Researcher: The target is a DUF4178 domain-containing protein from Erythrobacter sp. YT30: MIPRVSGFSIAELELREPDSGWGLFEIGQVNWSTESGRLDVVMSDNLGELCLSFVEPISFRSQDEGDMIDYWAVRQDEDIDVAPLYSIEKSAYLAGLSGNAVSSFNGKLSHWLVAGNNQCVEVITYAENCPTVVETERY

The starting nanobody, numbered sequentially like the target, is: DVQLQASGGGSVQAGGSLRLSCVASQNIFSEYTSGWYRQVPGSQRERVALISKYFIILAGSVEGRFTISRDNAKNSIYLQMNNLKPEDSAVYYCRAEGDDDYWGQGTQVTVSS

Backbone model:
Amino acid sequence: MIPRVSGFSIAELELREPDSGWGLFEIGQVNWSTESGRLDVVMSDNLGELCLSFVEPISFRSQDEGDMIDYWAVRQDEDIDVAPLYSIEKSAYLAGLSGNAVSSFNGKLSHWLVAGNNQCVEVITYAENCPTVVETERY
Amino acid sequence: DVQLQASGGGSVQAGGSLRLSCVASQNIFSEYTSGWYRQVPGSQRERVALISKYFIILAGSVEGRFTISRDNAKNSIYLQMNNLKPEDSAVYYCRAEGDDDYWGQGTQVTVSS
Repeated sequence: MIPRVSGFSIAELELREPDSGWGLFEIGQVNWSTESGRLDVVMSDNLGELCLSFVEPISFRSQDEGDMIDYWAVRQDEDIDVAPLYSIEKSAYLAGLSGNAVSSFNGKLSHWLVAGNNQCVEVITYAENCPTVVETERY
Repeated sequence: DVQLQASGGGSVQAGGSLRLSCVASQNIFSEYTSGWYRQVPGSQRERVALISKYFIILAGSVEGRFTISRDNAKNSIYLQMNNLKPEDSAVYYCRAEGDDDYWGQGTQVTVSS
């Protein structure tokens, strides 16, 4: 199954000027809190720091950026901008989740890819739980 | 043409809560990046919270206190504002941006110490 990738540029995130371009983001922290039910991914480039938050993730995993070759091939083939956050459709990760979690939801599930130059984090959420992006620092 | 109507402003003491509403005359919030901006006299409007089809953006100054939400059945977006501070006092505007750019009329929020 070939994944379908949709990227979210800085302009789409409304954080920076449309033509400023992306720096190379690196993931610095991945913080999971069972108390709040929140996953925070902290990443930075040469211009600042972002915190991406996912509420009540169903599943998440950390992957080496080099192991994401299929996503990068699709990104290139479809001329999708380099971005810190992607939505993944036709997700093999989501399809591989078994049991009652998938069958019990009735609603859509979403697959998110947080892309750092050093590492990637993939997150499965309920579709209604959109990720929240905060620019926590501007250098 | 689409019209946005903002409401829910008012006066509240610090630490209090308010909920703003923005109703669209047509169903646009499912596809348009929409949300709330605020303006203090003499300053530029600043982004407070946006909601798109896929993600939410919050200003760092309101993270943990404000929550944006959408109800497509009611053609509405909402801003729940908790633990309000005097520096949150401003006129709040809703906006929807897509193929076109729509702004609502402002609603005043005043937080007294």

All structures and outcomes here are model predictions, untested by experiment.

The first variant puts S52D, F55V and I57V into the binder's CDR2. What do they do?

Modeller: S52 has no steady contact, F55 rests against target F8, E12 and L13, and I57 against L13 and E14. Predicted binding is about the same, so the parent stays. D52 grazes L13, V55 keeps only F8, and V57 meets L13 and L15. Binder R95 gains a salt bridge to target E14, perhaps offsetting the lost packing.

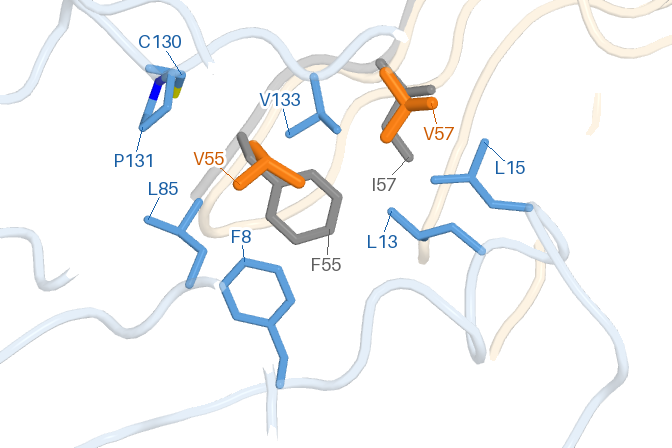
F55V and I57V near target F8, L13 and L15, with old side chains gray, new ones orange and target residues blue. Throughout, dashed lines are the polar contacts of just the one model drawn; a bond that most other predictions lack is treated as absent in the text.

Researcher: What about F55K, I56S and L58Y?

Modeller: Beside F55, I56 contacts target C130 and T132, and L58 contacts T132. Their backbones hydrogen-bond to the target's, I56 with P131 and V133, L58 with V133. This variant is far less likely to bind, by the model, and has no reliable placement. Charged and polar groups at 55 and 56 probably suit this hydrophobic surface poorly.

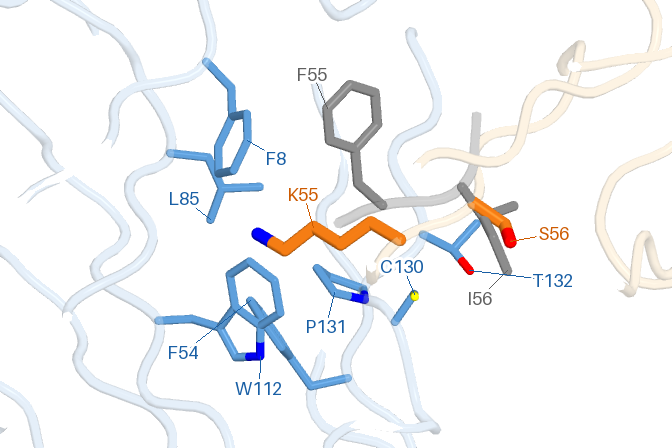
F55K and I56S, overlaid on the parent's pose, near target F8, W112, C130 and T132.

Researcher: And K53F with Y54I?

Modeller: In CDR2, K53 brushes target C130 and Y54 leans on F8. The modelled interface deteriorates sharply. No dependable pose emerges, so neither substitution can be singled out.

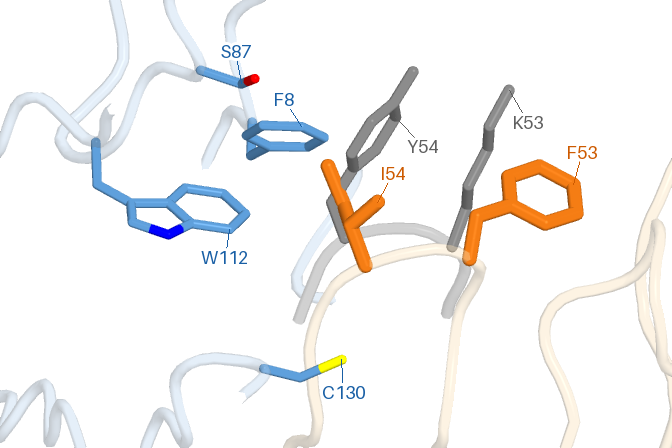
K53F and Y54I near target F8, W112 and C130.

Researcher: How do Y54F, I57P and L58R fare?

Modeller: The old side chains touch target F8, the L13 and E14 pair, and T132, respectively. The set is expected to hurt badly, and its placement is uncertain. Proline may distort the backbone between binder residues 56 and 58, which pair with the target strand.

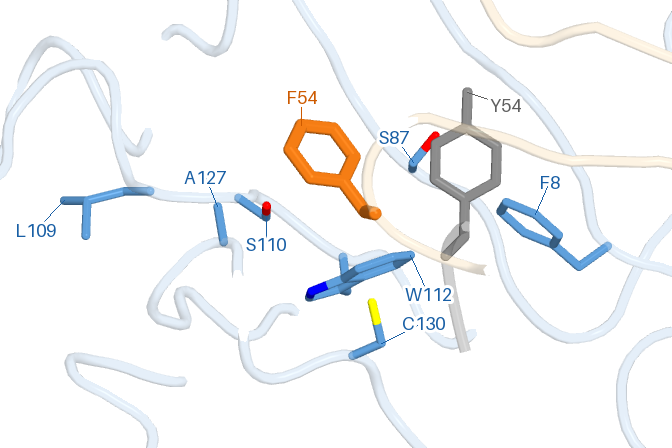
Y54F near target F8, S110 and W112.

Researcher: What happens with L50F and I56V?

Modeller: L50, in CDR2, lies against target E14, and I56 against C130 and T132. The pair is predicted to weaken binding. F50 finds no steady partner, while V56 keeps its backbone bonds and T132 but loses C130. Either loss of packing could be responsible.

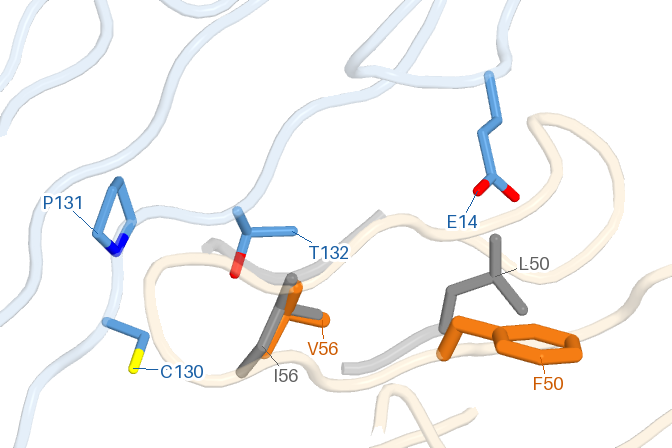
L50F and I56V near target E14, C130 and T132.

Researcher: Suppose F55V and I57V are combined with L58Y.

Modeller: F55 and I57 share target L13, while L58 sits on T132. The modelled interface improves, making this the parent. V55 contacts F8, L13 and W112, V57 contacts L13, and Y58 spans T132 and V134 with its backbone bond intact. In the binder framework, Y37 gains a hydrogen bond to target E14, while E63 loses its salt bridge to R38. The valines were neutral alongside S52D, so tyrosine's broader surface may help, though no variant isolates it.

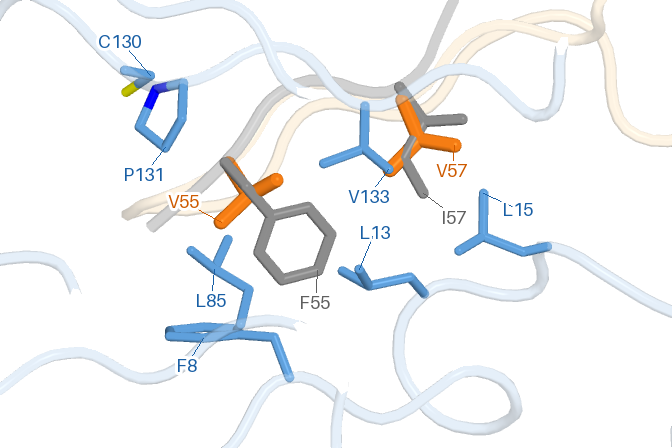
F55V and I57V near target F8, L13, L85 and V133.

Researcher: From there, what of L50Q, Y54H, V55T and Y58Q?

Modeller: L50 touches target E14, Y54 and V55 share F8, and Y58 covers T132 and V134. The variant is much less likely to bind, by the model, with no settled pose. Making all these positions more polar probably removes too much hydrophobic packing.

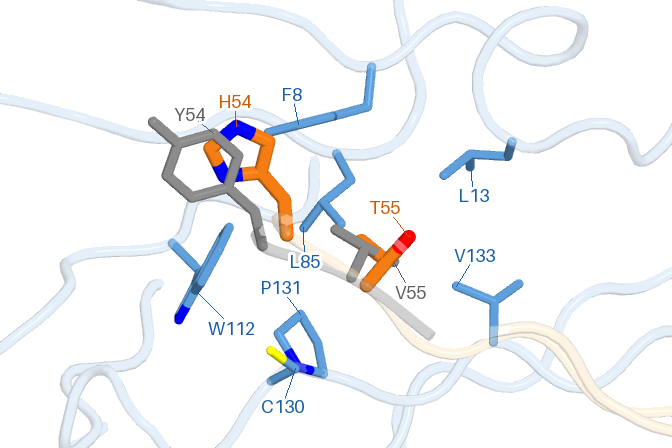
Y54H and V55T near target F8, L13 and W112.

Researcher: And L50N, Y54F and V57L?

Modeller: The parent's residues meet target E14, F8 and L13, respectively. A large loss of binding is predicted. Without a trustworthy pose, there are no contacts to explain it.

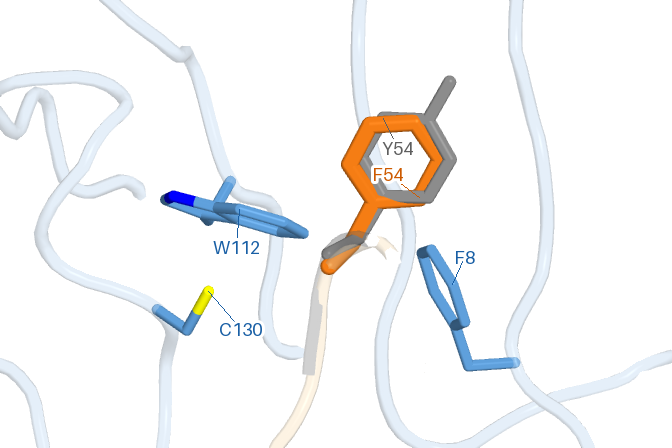
Y54F near target F8, W112 and C130.

Researcher: What do Y54L, A59V and R95V do?

Modeller: Y54 touches target F8, A59 skims V134, and R95, in CDR3, forms a salt bridge with E14. The variant is predicted to bind more weakly. L54 shifts to W112, V59 still only skims V134, and V95 has no lasting contact. Losing the charge pair is a plausible cause.

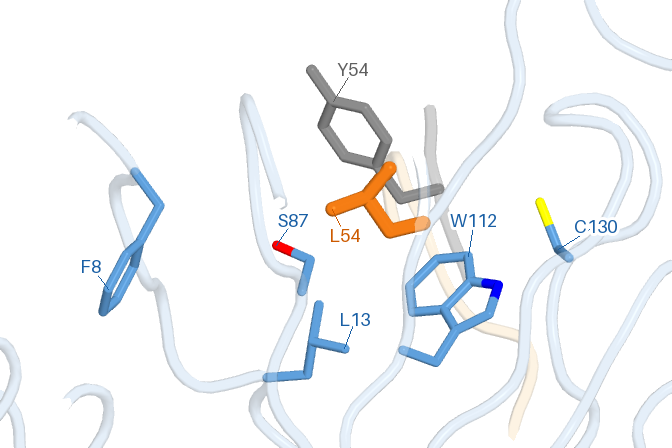
Y54L near target F8, L13 and W112.

Researcher: How about I56L, V57L and A59M?

Modeller: I56 rests on target C130 and T132, V57 on L13, and A59 is just within reach of V134. The modelled interface deteriorates greatly. L56 retains the backbone bonds but loses its packing, L57 moves to L15 and V133, and M59 adds little. Binder V55 gains target V133, while Y58 loses V134. Strand pairing alone seems insufficient without well-fitting side chains.

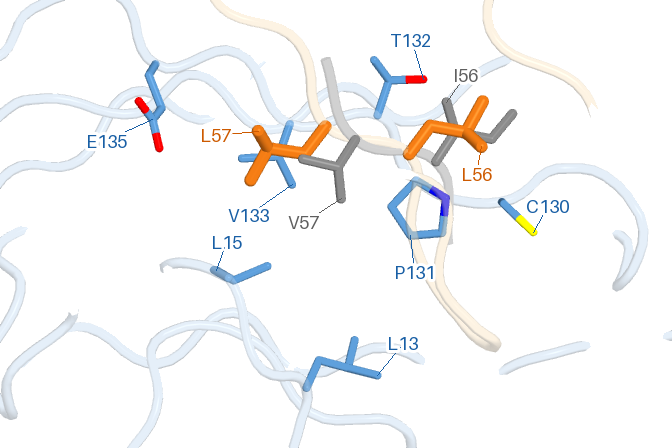
I56L and V57L near target L13, L15, C130, T132 and V133.

Researcher: What about Y54R with D100N?

Modeller: Y54 lies against target F8, and D100, in CDR3, has no steady partner. The pair is predicted to strengthen binding and is carried forward. R54 hydrogen-bonds to target S110 and lies against W112, a combination that suits arginine's long chain and flat, polar tip. Binder K53 now touches F8, while Y58 loses V134. N100 makes no steady contact, so R54 is the likelier contributor, though this is unproven.

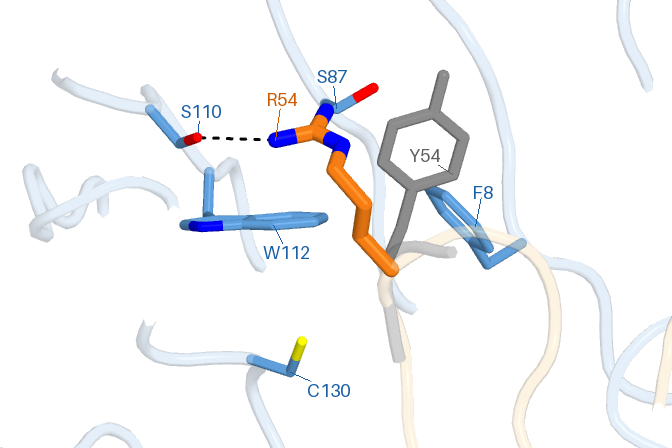
Y54R near target F8, S110 and W112.

Researcher: And S34I, S52D, A59L and E97G?

Modeller: S34, in CDR1, has no regular contact. S52 now hydrogen-bonds to target E12, A59 grazes V134, and E97, in CDR3, sits near the like-charged E14. The set is expected to help and becomes the parent. D52 presses against target F8, E12 and L13, despite sharing E12's charge, and binder V57 gains L15. I34, L59 and G97 make no steady contacts. Added packing and relief of repulsion at E14 may both contribute.

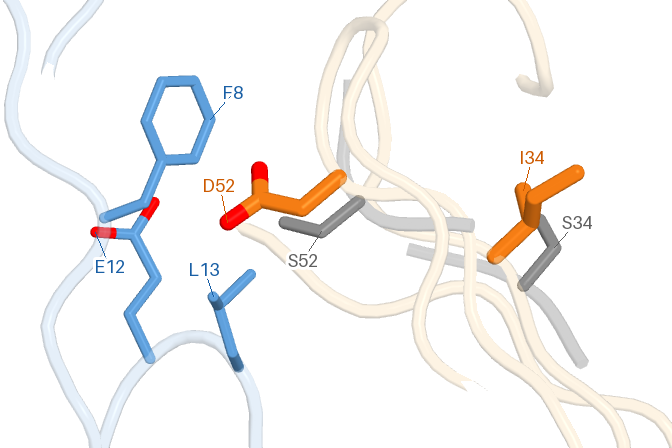
S52D and S34I, with target F8, E12 and L13.

Researcher: What comes of Y58F and R95F?

Modeller: Y58 contacts target T132 and bonds to V133's backbone, while R95 pairs with E14. Much weaker binding is predicted. F58 preserves both interactions, but F95 has no steady partner, and binder E63 regains its salt bridge to target R38. As with R95V, the missing E14 bridge is the likely cost, though tyrosine's hydroxyl could also matter.

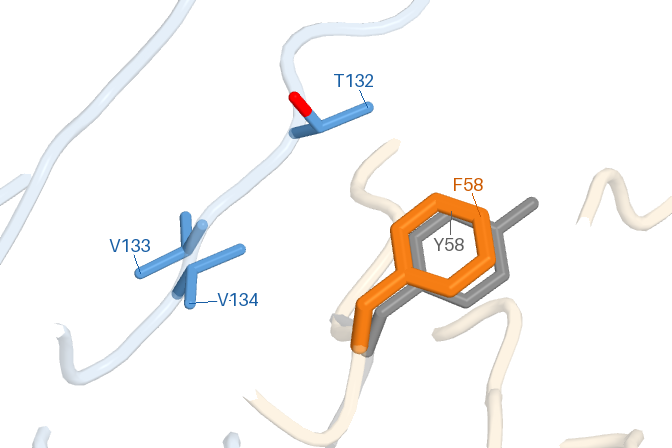
Y58F near target T132, V133 and V134.

Researcher: How do R54H, V55W and Y58L compare?

Modeller: R54 engages target S110 and W112, V55 nestles among F8, L13, L85 and W112, and Y58 sits on T132. They are expected to hurt considerably. H54 keeps only W112, W55 shifts to I10, A11 and L13, and L58 keeps tyrosine's contacts. Binder Y37 loses target E14 and D52 loses F8, although R47 gains L15 and E63 pairs with R38. Tryptophan is probably too bulky for valine's niche.

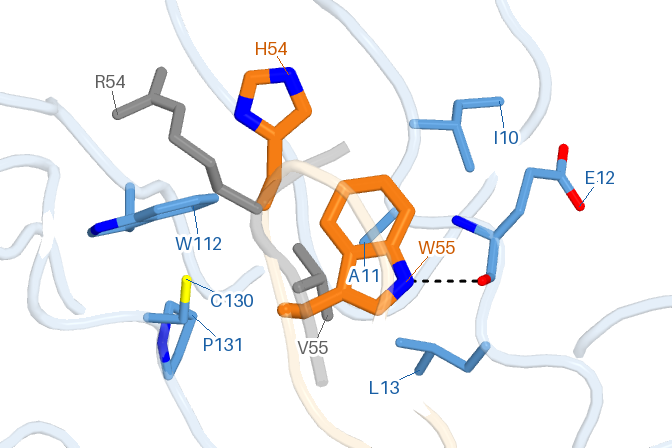
R54H and V55W near target I10, A11, L13 and W112.

Researcher: And R54K with Y58R?

Modeller: Again, R54 holds target S110 and W112, and Y58 covers T132. The modelled interface deteriorates markedly. K54 touches W112 without bonding to S110, and R58 keeps only the backbone bond to V133. Positive charge at 54 apparently isn't enough, though lost packing at 58 may also be responsible.

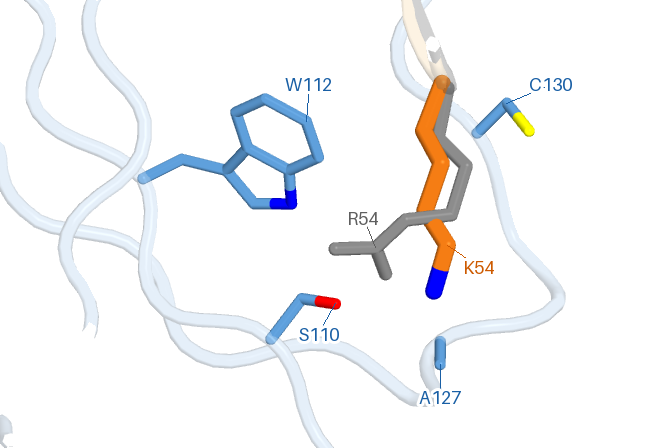
R54K near target S110, W112 and A127.

Researcher: Which design is best overall?

Modeller: The one carrying S34I, S52D, Y54R, F55V, I57V, L58Y, A59L, E97G and D100N. It has a confident modelled interface and is predicted to bind far more tightly than the start: DVQLQASGGGSVQAGGSLRLSCVASQNIFSEYTIGWYRQVPGSQRERVALIDKRVIVYLGSVEGRFTISRDNAKNSIYLQMNNLKPEDSAVYYCRAGGDNDYWGQGTQVTVSS

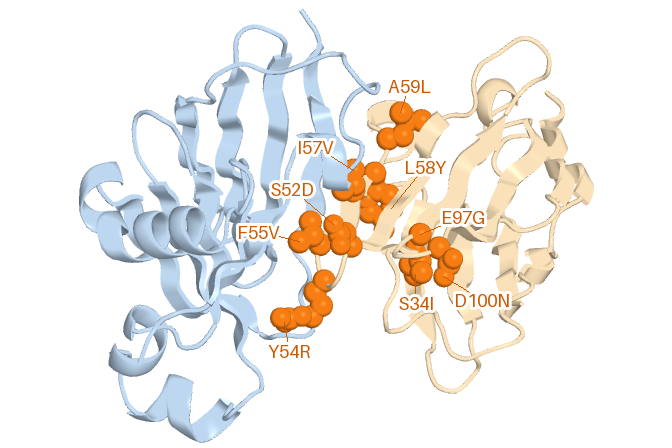
The final complex, target pale blue and binder pale orange, with side chains that differ from the start as orange spheres.

Researcher: What does this target want from a binder?

Modeller: The predictions favor a CDR2 whose residues 56 and 58 pair backbones with target P131 and V133, with isoleucine at 56 against C130 and tyrosine at 58 over T132. Compact valines at 55 and 57 suit the hydrophobic patch around target F8, L13 and L15, and arginine at 54 reaches both S110 and W112. Around target E14, they favor R95 for a salt bridge, Y37 and R47 for hydrogen bonds, L50 for packing and no acid at 97.

They disfavor variants with polar or very large residues at 55, proline or leucine at 57, or replacements for L50, I56 or R95. Since substitutions always came in groups, these single-position preferences remain inferences.